Engineer: The target is a molybdenum cofactor biosynthesis protein from Methanomicrobiales, or possibly one domain of it: MAGTLLVEWRHIGESVDATCERCAATGRTLNEVVAAIRPALSARRIRVRVTETVLPPERIAESNTILFNGIPIEDLLDEVRVEMTPCASCSCITGTDASCRAIVCGGETHEALPADLILKAALRALEP

The starting minibinder is: GKKRRRFAQEFFKKTRLFDLLDLVYAEAVSEEYIRREYRRERRRLERILKKIKSKSDRRFLEGLFEGYMDVVEEQYEELKQ

Predicted starting complex, target first:
């Protein structure tokens, strides 16, 4: 019985405006998905809480991560895996050549997490 | 941006998504009922999409609809056997 959907967004950088391009896009998309569904979830007495976890640059391998009730998005979706891909904007933040998380689904690589996968994972996290 | 948030909220304000999922979990719906709900929600979506000029904003809302119906269909098939 889910009374709360806890959403954690993990990223390097101080904020959506001071992070790498893929993390910024993921964060913006996440906020818009949450805003879109919050009224419907509230009508069902489900609160949505979004938190940001700011990571130091040395933990970039965990950046661009969304968890729903503690479960990573890739564990809520079928046939999805995580891949590390080169990230120039991440390298500017870390000061070194860097790779960051991307999601591979259906043979397609998503560096910024798309709205449909975010919504699908949120619904899967609310599964009875 | 901000306009796509308002359009998405317009769609989801009256959505039957969570009621449909409840019925799927309760095994209280047929494939025909799901198809009818799909068509109903799709028509509502199309009316909202006509107000949206930006291709990326249209894709955002389409993506939300696709994700929602993917879950409905997957759960129906899983519970069916």
């Amino acid at each position: 019985m889910a009374g709360t959907l806890l959403v954690e967004w993990r990223h390097i950088g101080e904020s959506v405006d001071a992070t790498c391009e893929r993390c910024a896009a993921t964060g913006r998309t996440l906020n818009e998905v949450v805003a879109a569904i919050r009224p419907a979830l509230s009508a069902r007495r489900i609160r949505v809480r979004v938190t940001e976890t700011v990571l130091p640059p040395e933990r970039i391998a965990e950046s661009n991560t969304i968890l729903f009730n503690g479960i990573p998005i890739e564990d809520l979706l079928d046939e999805v895996r995580v891949e590390m891909t080169p990230c120039a904007s991440c390298s500017c933040i870390t000061g070194t050549d860097a790779s960051c998380r991307a999601i591979v689904c259906g043979g397609e690589t998503h560096e910024a997490l798309p709205a449909d996968l975010i919504l699908k994972a949120a619904l899967r996290a609310l599964e009875p | 941006g901000k306009k796509r948030r308002r359009f998405a909220q317009e769609f989801f304000k009256k959505t039957r998504l969570f009621d449909l999922l409840d019925l799927v979990y309760a095994e209280a719906v047929s494939e025909e009922y799901i198809r009818r709900e799909y068509r109903r929600e799709r028509r509502r979506l199309e009316r909202i999409l006509k107000k949206i000029k930006s291709k990326s904003d249209r894709r955002f809302l389409e993506g939300l609809f696709e994700g929602y119906m993917d879950v409905v269909e997957e759960q129906y098939e899983e519970l069916k056997q």

Analyst: The structures and binding effects here are model predictions, so experiments could show something different.

Engineer: For the first step, what is the expected outcome of the binder mutations L17Q and F18L?

Analyst: Binding is likely much weaker. Both sit in helix 2, where L17 has no consistent target contact and F18 rests against target A40, L41, R44 and L123. Leucine may underfill that largely nonpolar patch, but the variant cannot be placed reliably, and either mutation could be responsible.

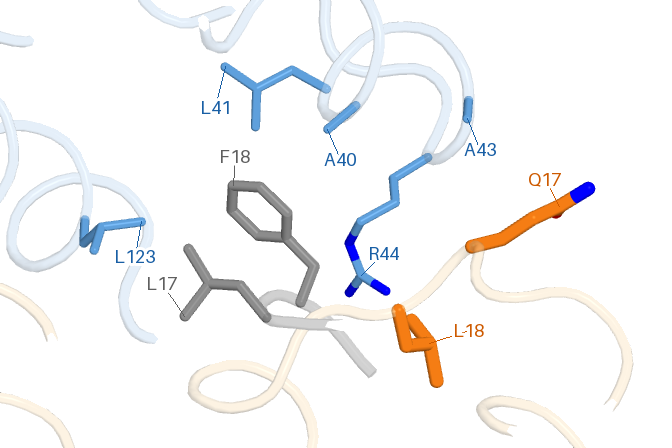
F18L and L17Q overlaid on the earlier pose near target A40, L41, R44 and L123, with old side chains gray, new ones orange and target residues blue. Only one of the repeated predictions is pictured each time, with dashes for its possible hydrogen bonds; the text follows the consensus of the predictions, so the two can differ.

Engineer: Is F12Y with F60Y predicted to improve on the running best?

Analyst: No, it is a large step backward. In helix 1, position 12 keeps target A36 but loses I37. In helix 4, position 60 keeps target A115 but loses E32 and V33. The added hydroxyls may fit poorly against these mostly nonpolar surfaces.

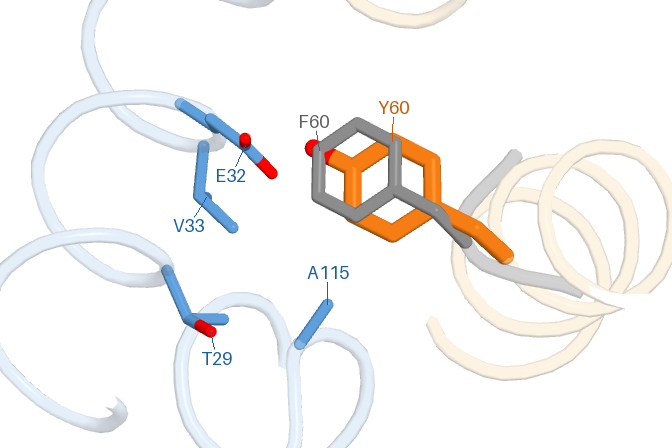
F60Y near target E32, V33 and A115.

Engineer: Should D22E be avoided?

Analyst: Not necessarily; it is predicted to be neutral, and the running best stays. Either acid at this helix 2 position forms a salt bridge with target R44, whose flexible side chain probably accommodates the extra length.

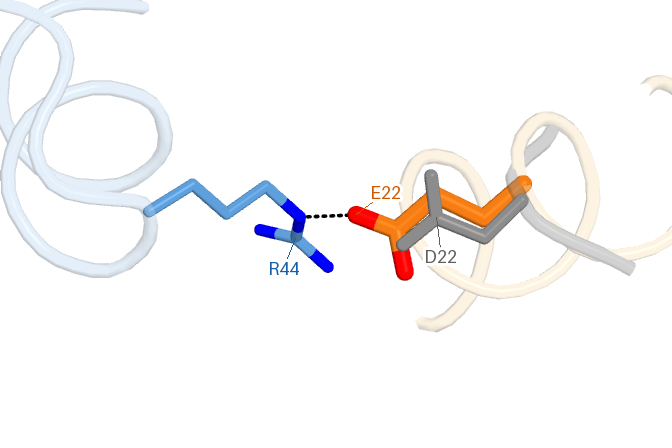
D22E beside target R44.

Engineer: Is binding preserved, improved or reduced following R5E and D19E?

Analyst: Improved, in the model, making this the running best. Position 5 in helix 1 still leans on target A35, while position 19 in helix 2 gives up its salt bridge and only grazes target R44. These contacts don't explain the gain.

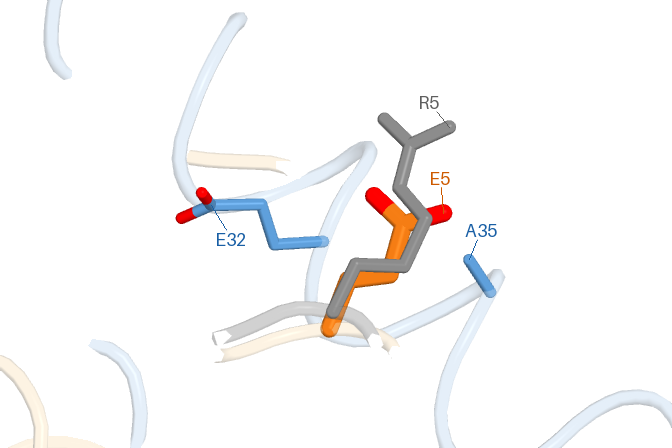
R5E near target E32 and A35.

Engineer: Could Y25W with D70E boost affinity?

Analyst: Yes, it likely does, and both are carried forward. In helix 2, tryptophan keeps tyrosine's contacts with target E127 and P128 and adds L126, while binder L21 meets target L123. In helix 4, E70 retains the salt bridge to target K120. The broader ring is a plausible cause, though its effect isn't isolated.

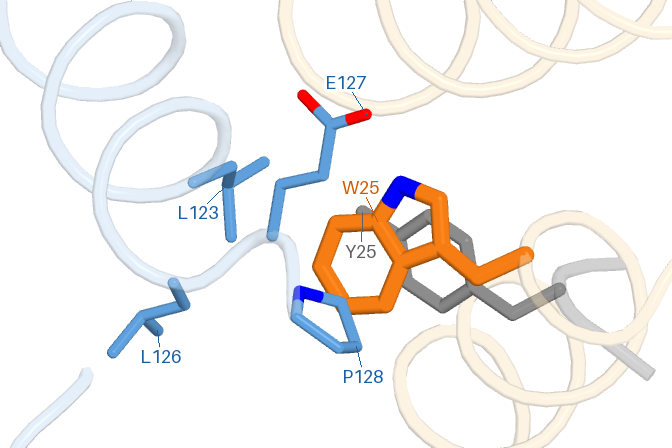
Y25W beside target L123, L126, E127 and P128.

Engineer: How are A8V and Q9Y expected to compare with the running best?

Analyst: Binding is likely far weaker. In helix 1, valine makes fuller contact with target A36 than alanine does. However, Q9 lies against target A35 and A36 and hydrogen-bonds to the A35 backbone, whereas tyrosine contacts P39 instead. Losing that bond may matter, as may crowding from valine.

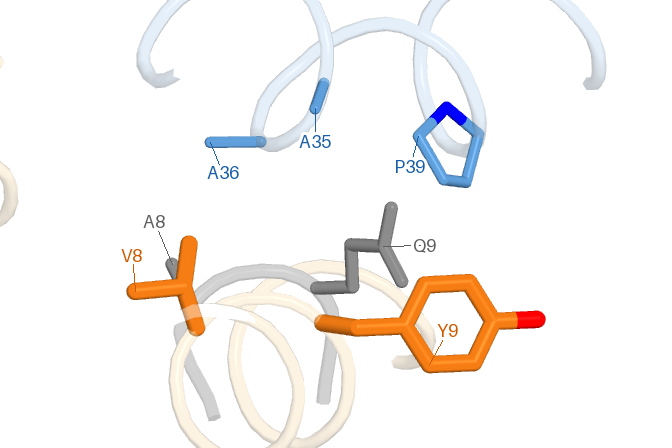
Q9Y and A8V near target A35, A36 and P39.

Engineer: Is F60S with G67D predicted to be an improvement?

Analyst: No, a major setback. Both are in helix 4. Serine loses the ring's contacts with target E32 and A115. G67 only brushes target D116 and K120, while aspartate puts a negative charge against D116. Lost packing and repulsion could both contribute.

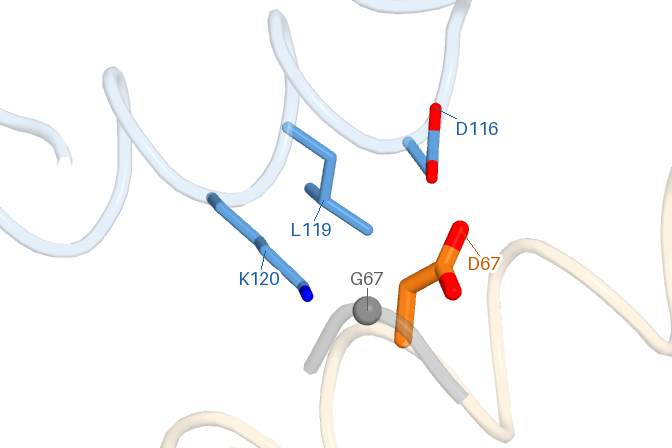
G67D near target D116, L119 and K120.

Engineer: Should R16S with G67R be avoided?

Analyst: Yes, predicted binding drops sharply. Position 16 in helix 2 has no lasting target contact either way. R67 forms a salt bridge with target D116 but also approaches the positive K120, and binder L21 and Y68 lose target L123 and L119, respectively. Position 67 may have little room for either charged replacement, though neither appears alone.

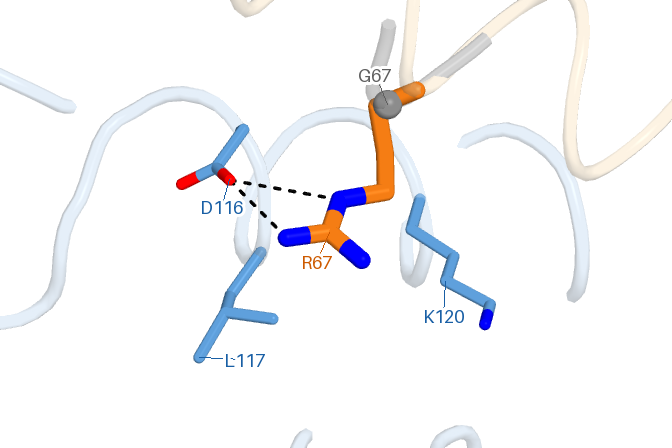
G67R near target D116, L117 and K120.

Engineer: What happens to binding following Q9H and Q75L?

Analyst: It is greatly reduced in the prediction. Like tyrosine, histidine at position 9 contacts target P39 and loses the hydrogen bond to A35. Position 75 in helix 4 is marginal before and after, skimming target R124 and E127, then only E127. That makes Q9H the likelier cause.

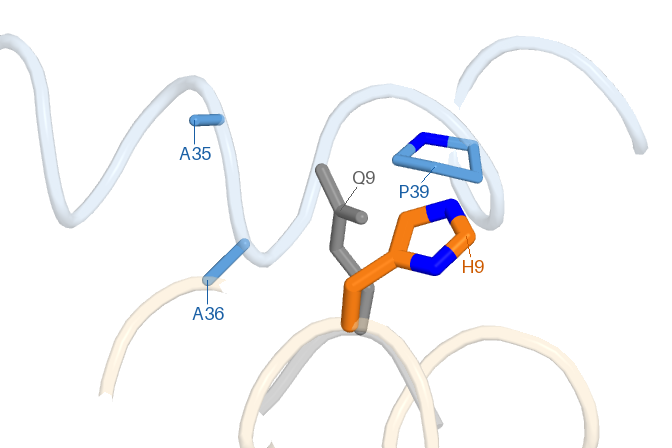
Q9H near target A35, A36 and P39.

Engineer: Could D22E with W25L strengthen binding?

Analyst: No, it likely weakens it severely. E22 keeps the bridge to target R44, but leucine loses tryptophan's hold on target L126, E127 and P128. Since D22E alone is neutral in an earlier step, the missing ring is the probable reason.

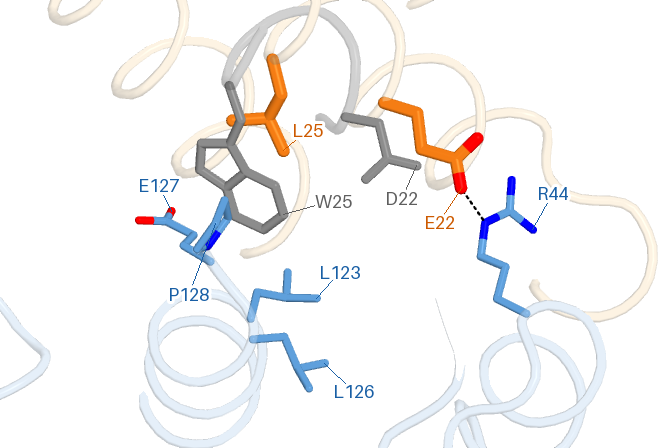
W25L and D22E with target R44, L123, L126, E127 and P128.

Engineer: What is the expected outcome of R4L?

Analyst: Binding is likely heavily impaired. R4 in helix 1 forms a salt bridge with target E32, which leucine hardly reaches. Binder Q9 also loses its packing against target A35, and binder Y68 against L119. The cost may reflect a wider shift in fit, so the bridge itself need not be essential.

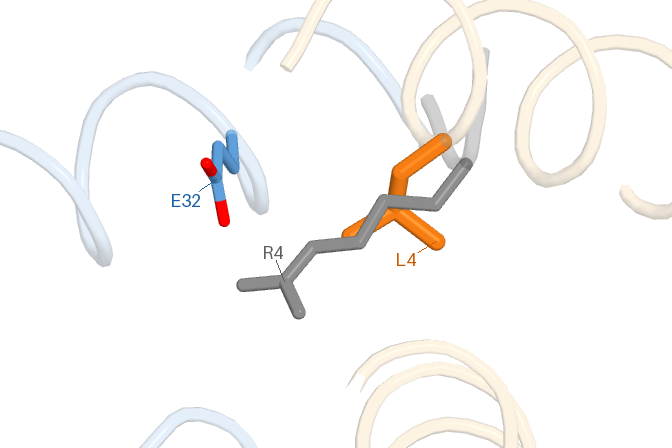
R4L near target E32.

Engineer: Is F60L predicted to improve on the running best?

Analyst: No, it falls far behind. Leucine still touches target E32 but loses A115. This single mutation suggests that being hydrophobic is insufficient here: phenylalanine's shape seems needed to span that surface, consistent with the tyrosine and serine results.

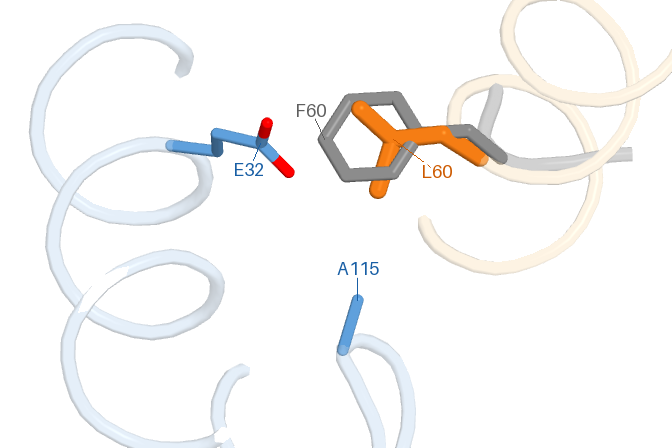
F60L near target E32 and A115.

Engineer: Should G63A with E78R be avoided?

Analyst: No, the pair raises predicted binding and becomes the running best. In helix 4, position 63 only grazes target D116 either way, though alanine generally stabilizes helices. Binder E78 sits near the similarly negative target D78, whereas arginine forms a salt bridge with target E127. That reversal plausibly helps, even as binder E74 loses its bridge to target R124, but neither mutation is isolated.

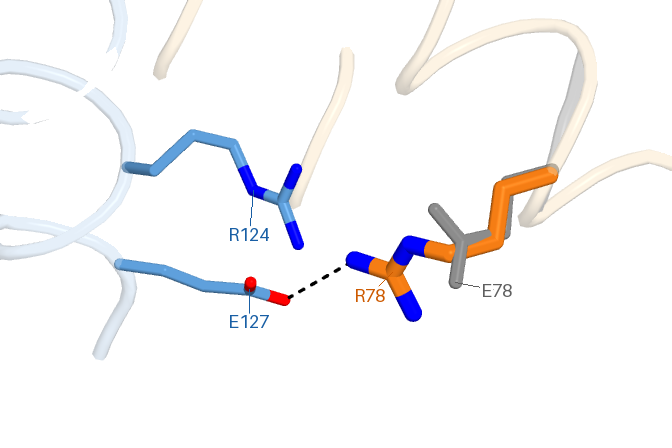
E78R near target R124 and E127.

Engineer: Is binding preserved, improved or reduced with E5K and E19A?

Analyst: Preserved, according to the model, so the running best stands. Position 5 keeps target A35 but loses contact with E32, and position 19 remains at the fringe of target R44. Neither site appears to need a negative charge.

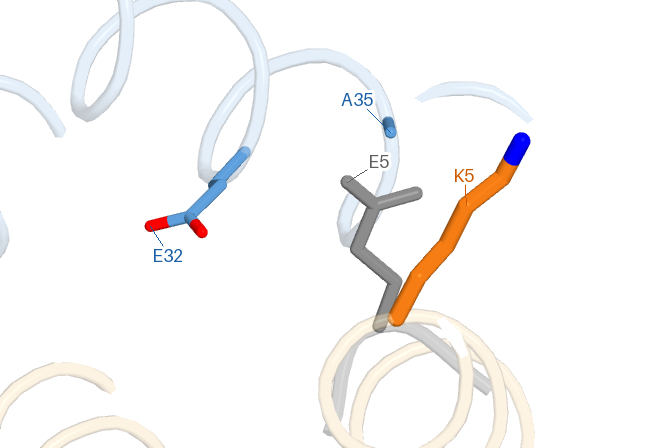
E5K near target E32 and A35.

Engineer: Could Q9L with L64F boost affinity?

Analyst: No, it likely lowers it a great deal. L64 in helix 4 meets target A115 and L119; phenylalanine leaves A115 and reaches V33, A36 and I37, while binder F12 loses target I37. L9 keeps only target P39, losing the hydrogen bond to A35. The missing bond or crowding between the rings could outweigh the new contacts.

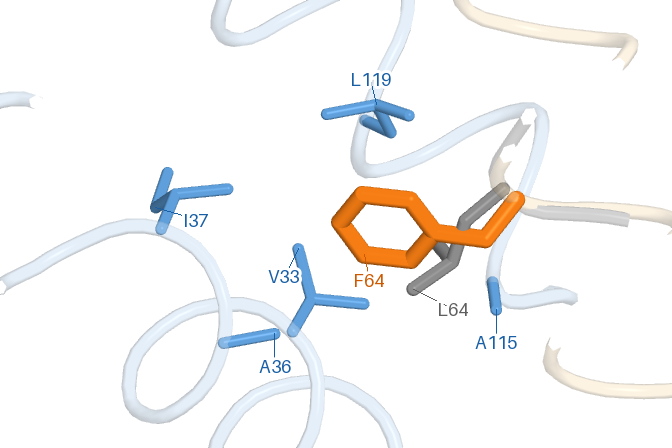
L64F among target V33, A36, I37, A115 and L119.

Engineer: What is expected of Y68F relative to the running best?

Analyst: Binding is likely improved, and the mutation is kept. Both rings at this helix 4 position lie against target L119 and L123. With the contacts unchanged, the gain may come from removing a polar hydroxyl from a greasy environment.

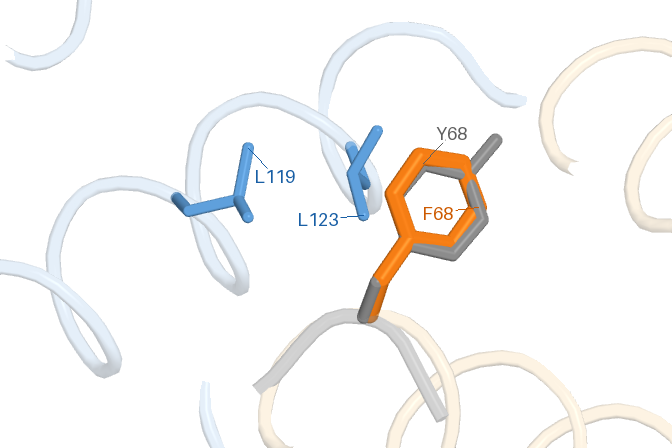
Y68F beside target L119 and L123.

Engineer: Is R4P with Q75N predicted to be an improvement?

Analyst: No, roughly equal, so neither is adopted. Proline replaces the salt bridge to target E32 with simple contact. Q75 rests against target R124, while the shorter asparagine only skims R124 and E127. The position 4 bridge therefore looks dispensable here, and why leucine fares so much worse remains unclear.

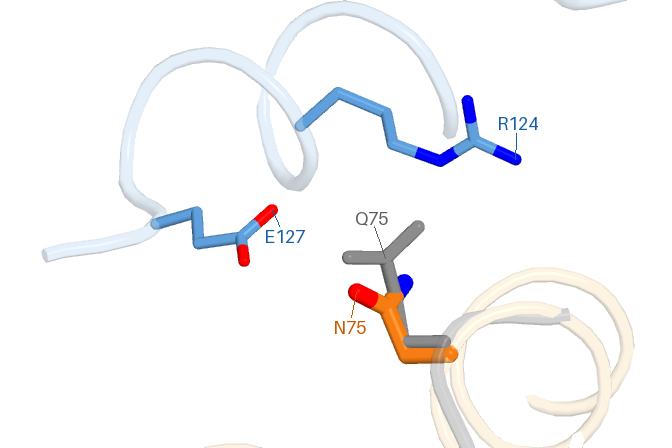
Q75N near target R124 and E127.

Engineer: Should E5Y with E19L be avoided?

Analyst: Not necessarily; the prediction is neutral, leaving the running best unchanged. Tyrosine removes a negative charge beside target E32, keeps E32 and A35, and takes up A36 as binder A8 loses it. Position 19 still scarcely meets target R44. Both positions seem tolerant.

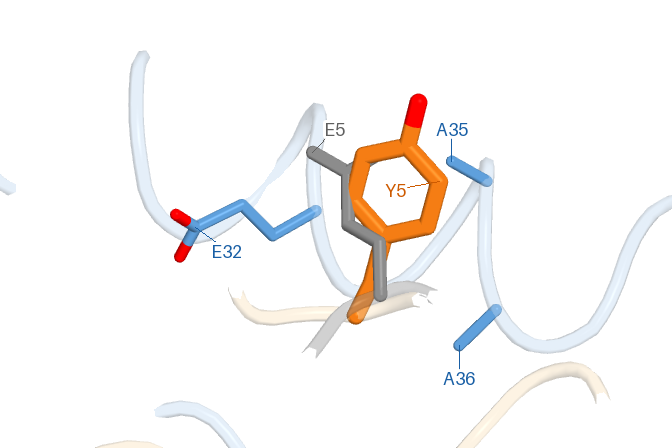
E5Y near target E32, A35 and A36.

Engineer: How does binding respond to D22G and E70Q?

Analyst: It is predicted to be preserved, and neither is carried forward. Glycine loses the salt bridge to target R44, although binder T15 gains a backbone hydrogen bond with that residue. Glutamine stays against target K120, exchanging a salt bridge for a hydrogen bond. These substitute bonds may compensate.

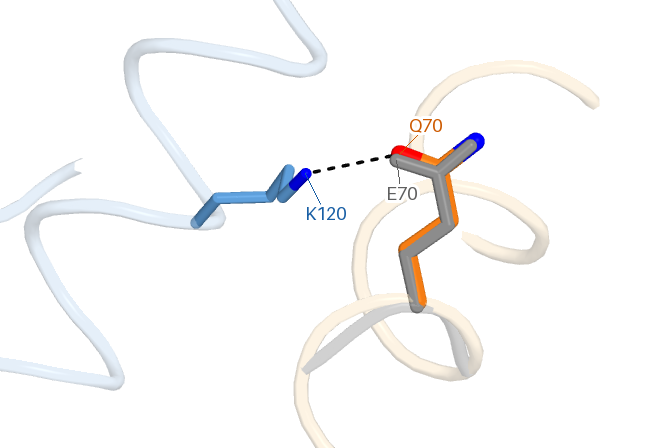
E70Q beside target K120.

Engineer: Which design is best overall?

Analyst: The one carrying R5E, D19E, Y25W, G63A, Y68F, D70E and E78R, with a confidently modelled interface and much stronger predicted binding than the start: GKKRERFAQEFFKKTRLFELLDLVWAEAVSEEYIRREYRRERRRLERILKKIKSKSDRRFLEALFEGFMEVVEEQYERLKQ

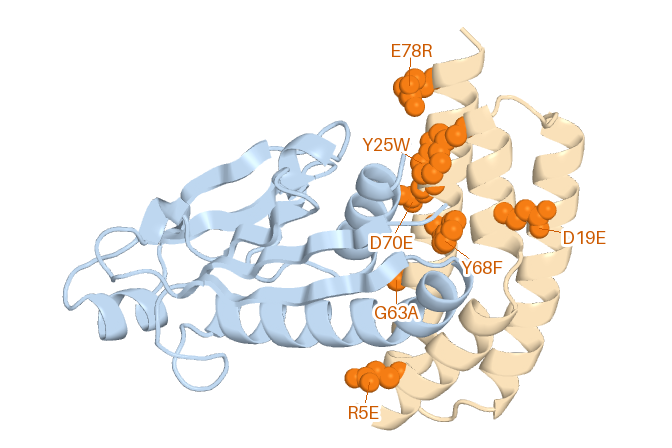
The final complex, with the target pale blue, the binder pale orange and side chains that differ from the start as orange spheres.

Engineer: What does this target want from a binder?

Analyst: The predictions favor closely fitting nonpolar side chains. The clearest evidence is for binder F60 against target E32 and A115, binder F68 against target L119 and L123, and binder W25 across target L126, E127 and P128. Binder F12, F18 and L64 also look worth keeping, covering target I37, L41 and L119, although they only change alongside other positions.

Among polar residues, the predictions favor binder Q9 for its hydrogen bond to the target A35 backbone, and probably binder R78 opposite target E127. The salt bridges from binder positions 4, 22 and 70 appear replaceable in some combinations, and positions 5 and 19 accept varied chemistry.

The predictions argue against leucine at binder position 4, smaller side chains at 25 or 60, and hydroxyls on the nonpolar rings. More tentatively, they disfavor replacing Q9, enlarging L64 or putting a charged residue in place of G67.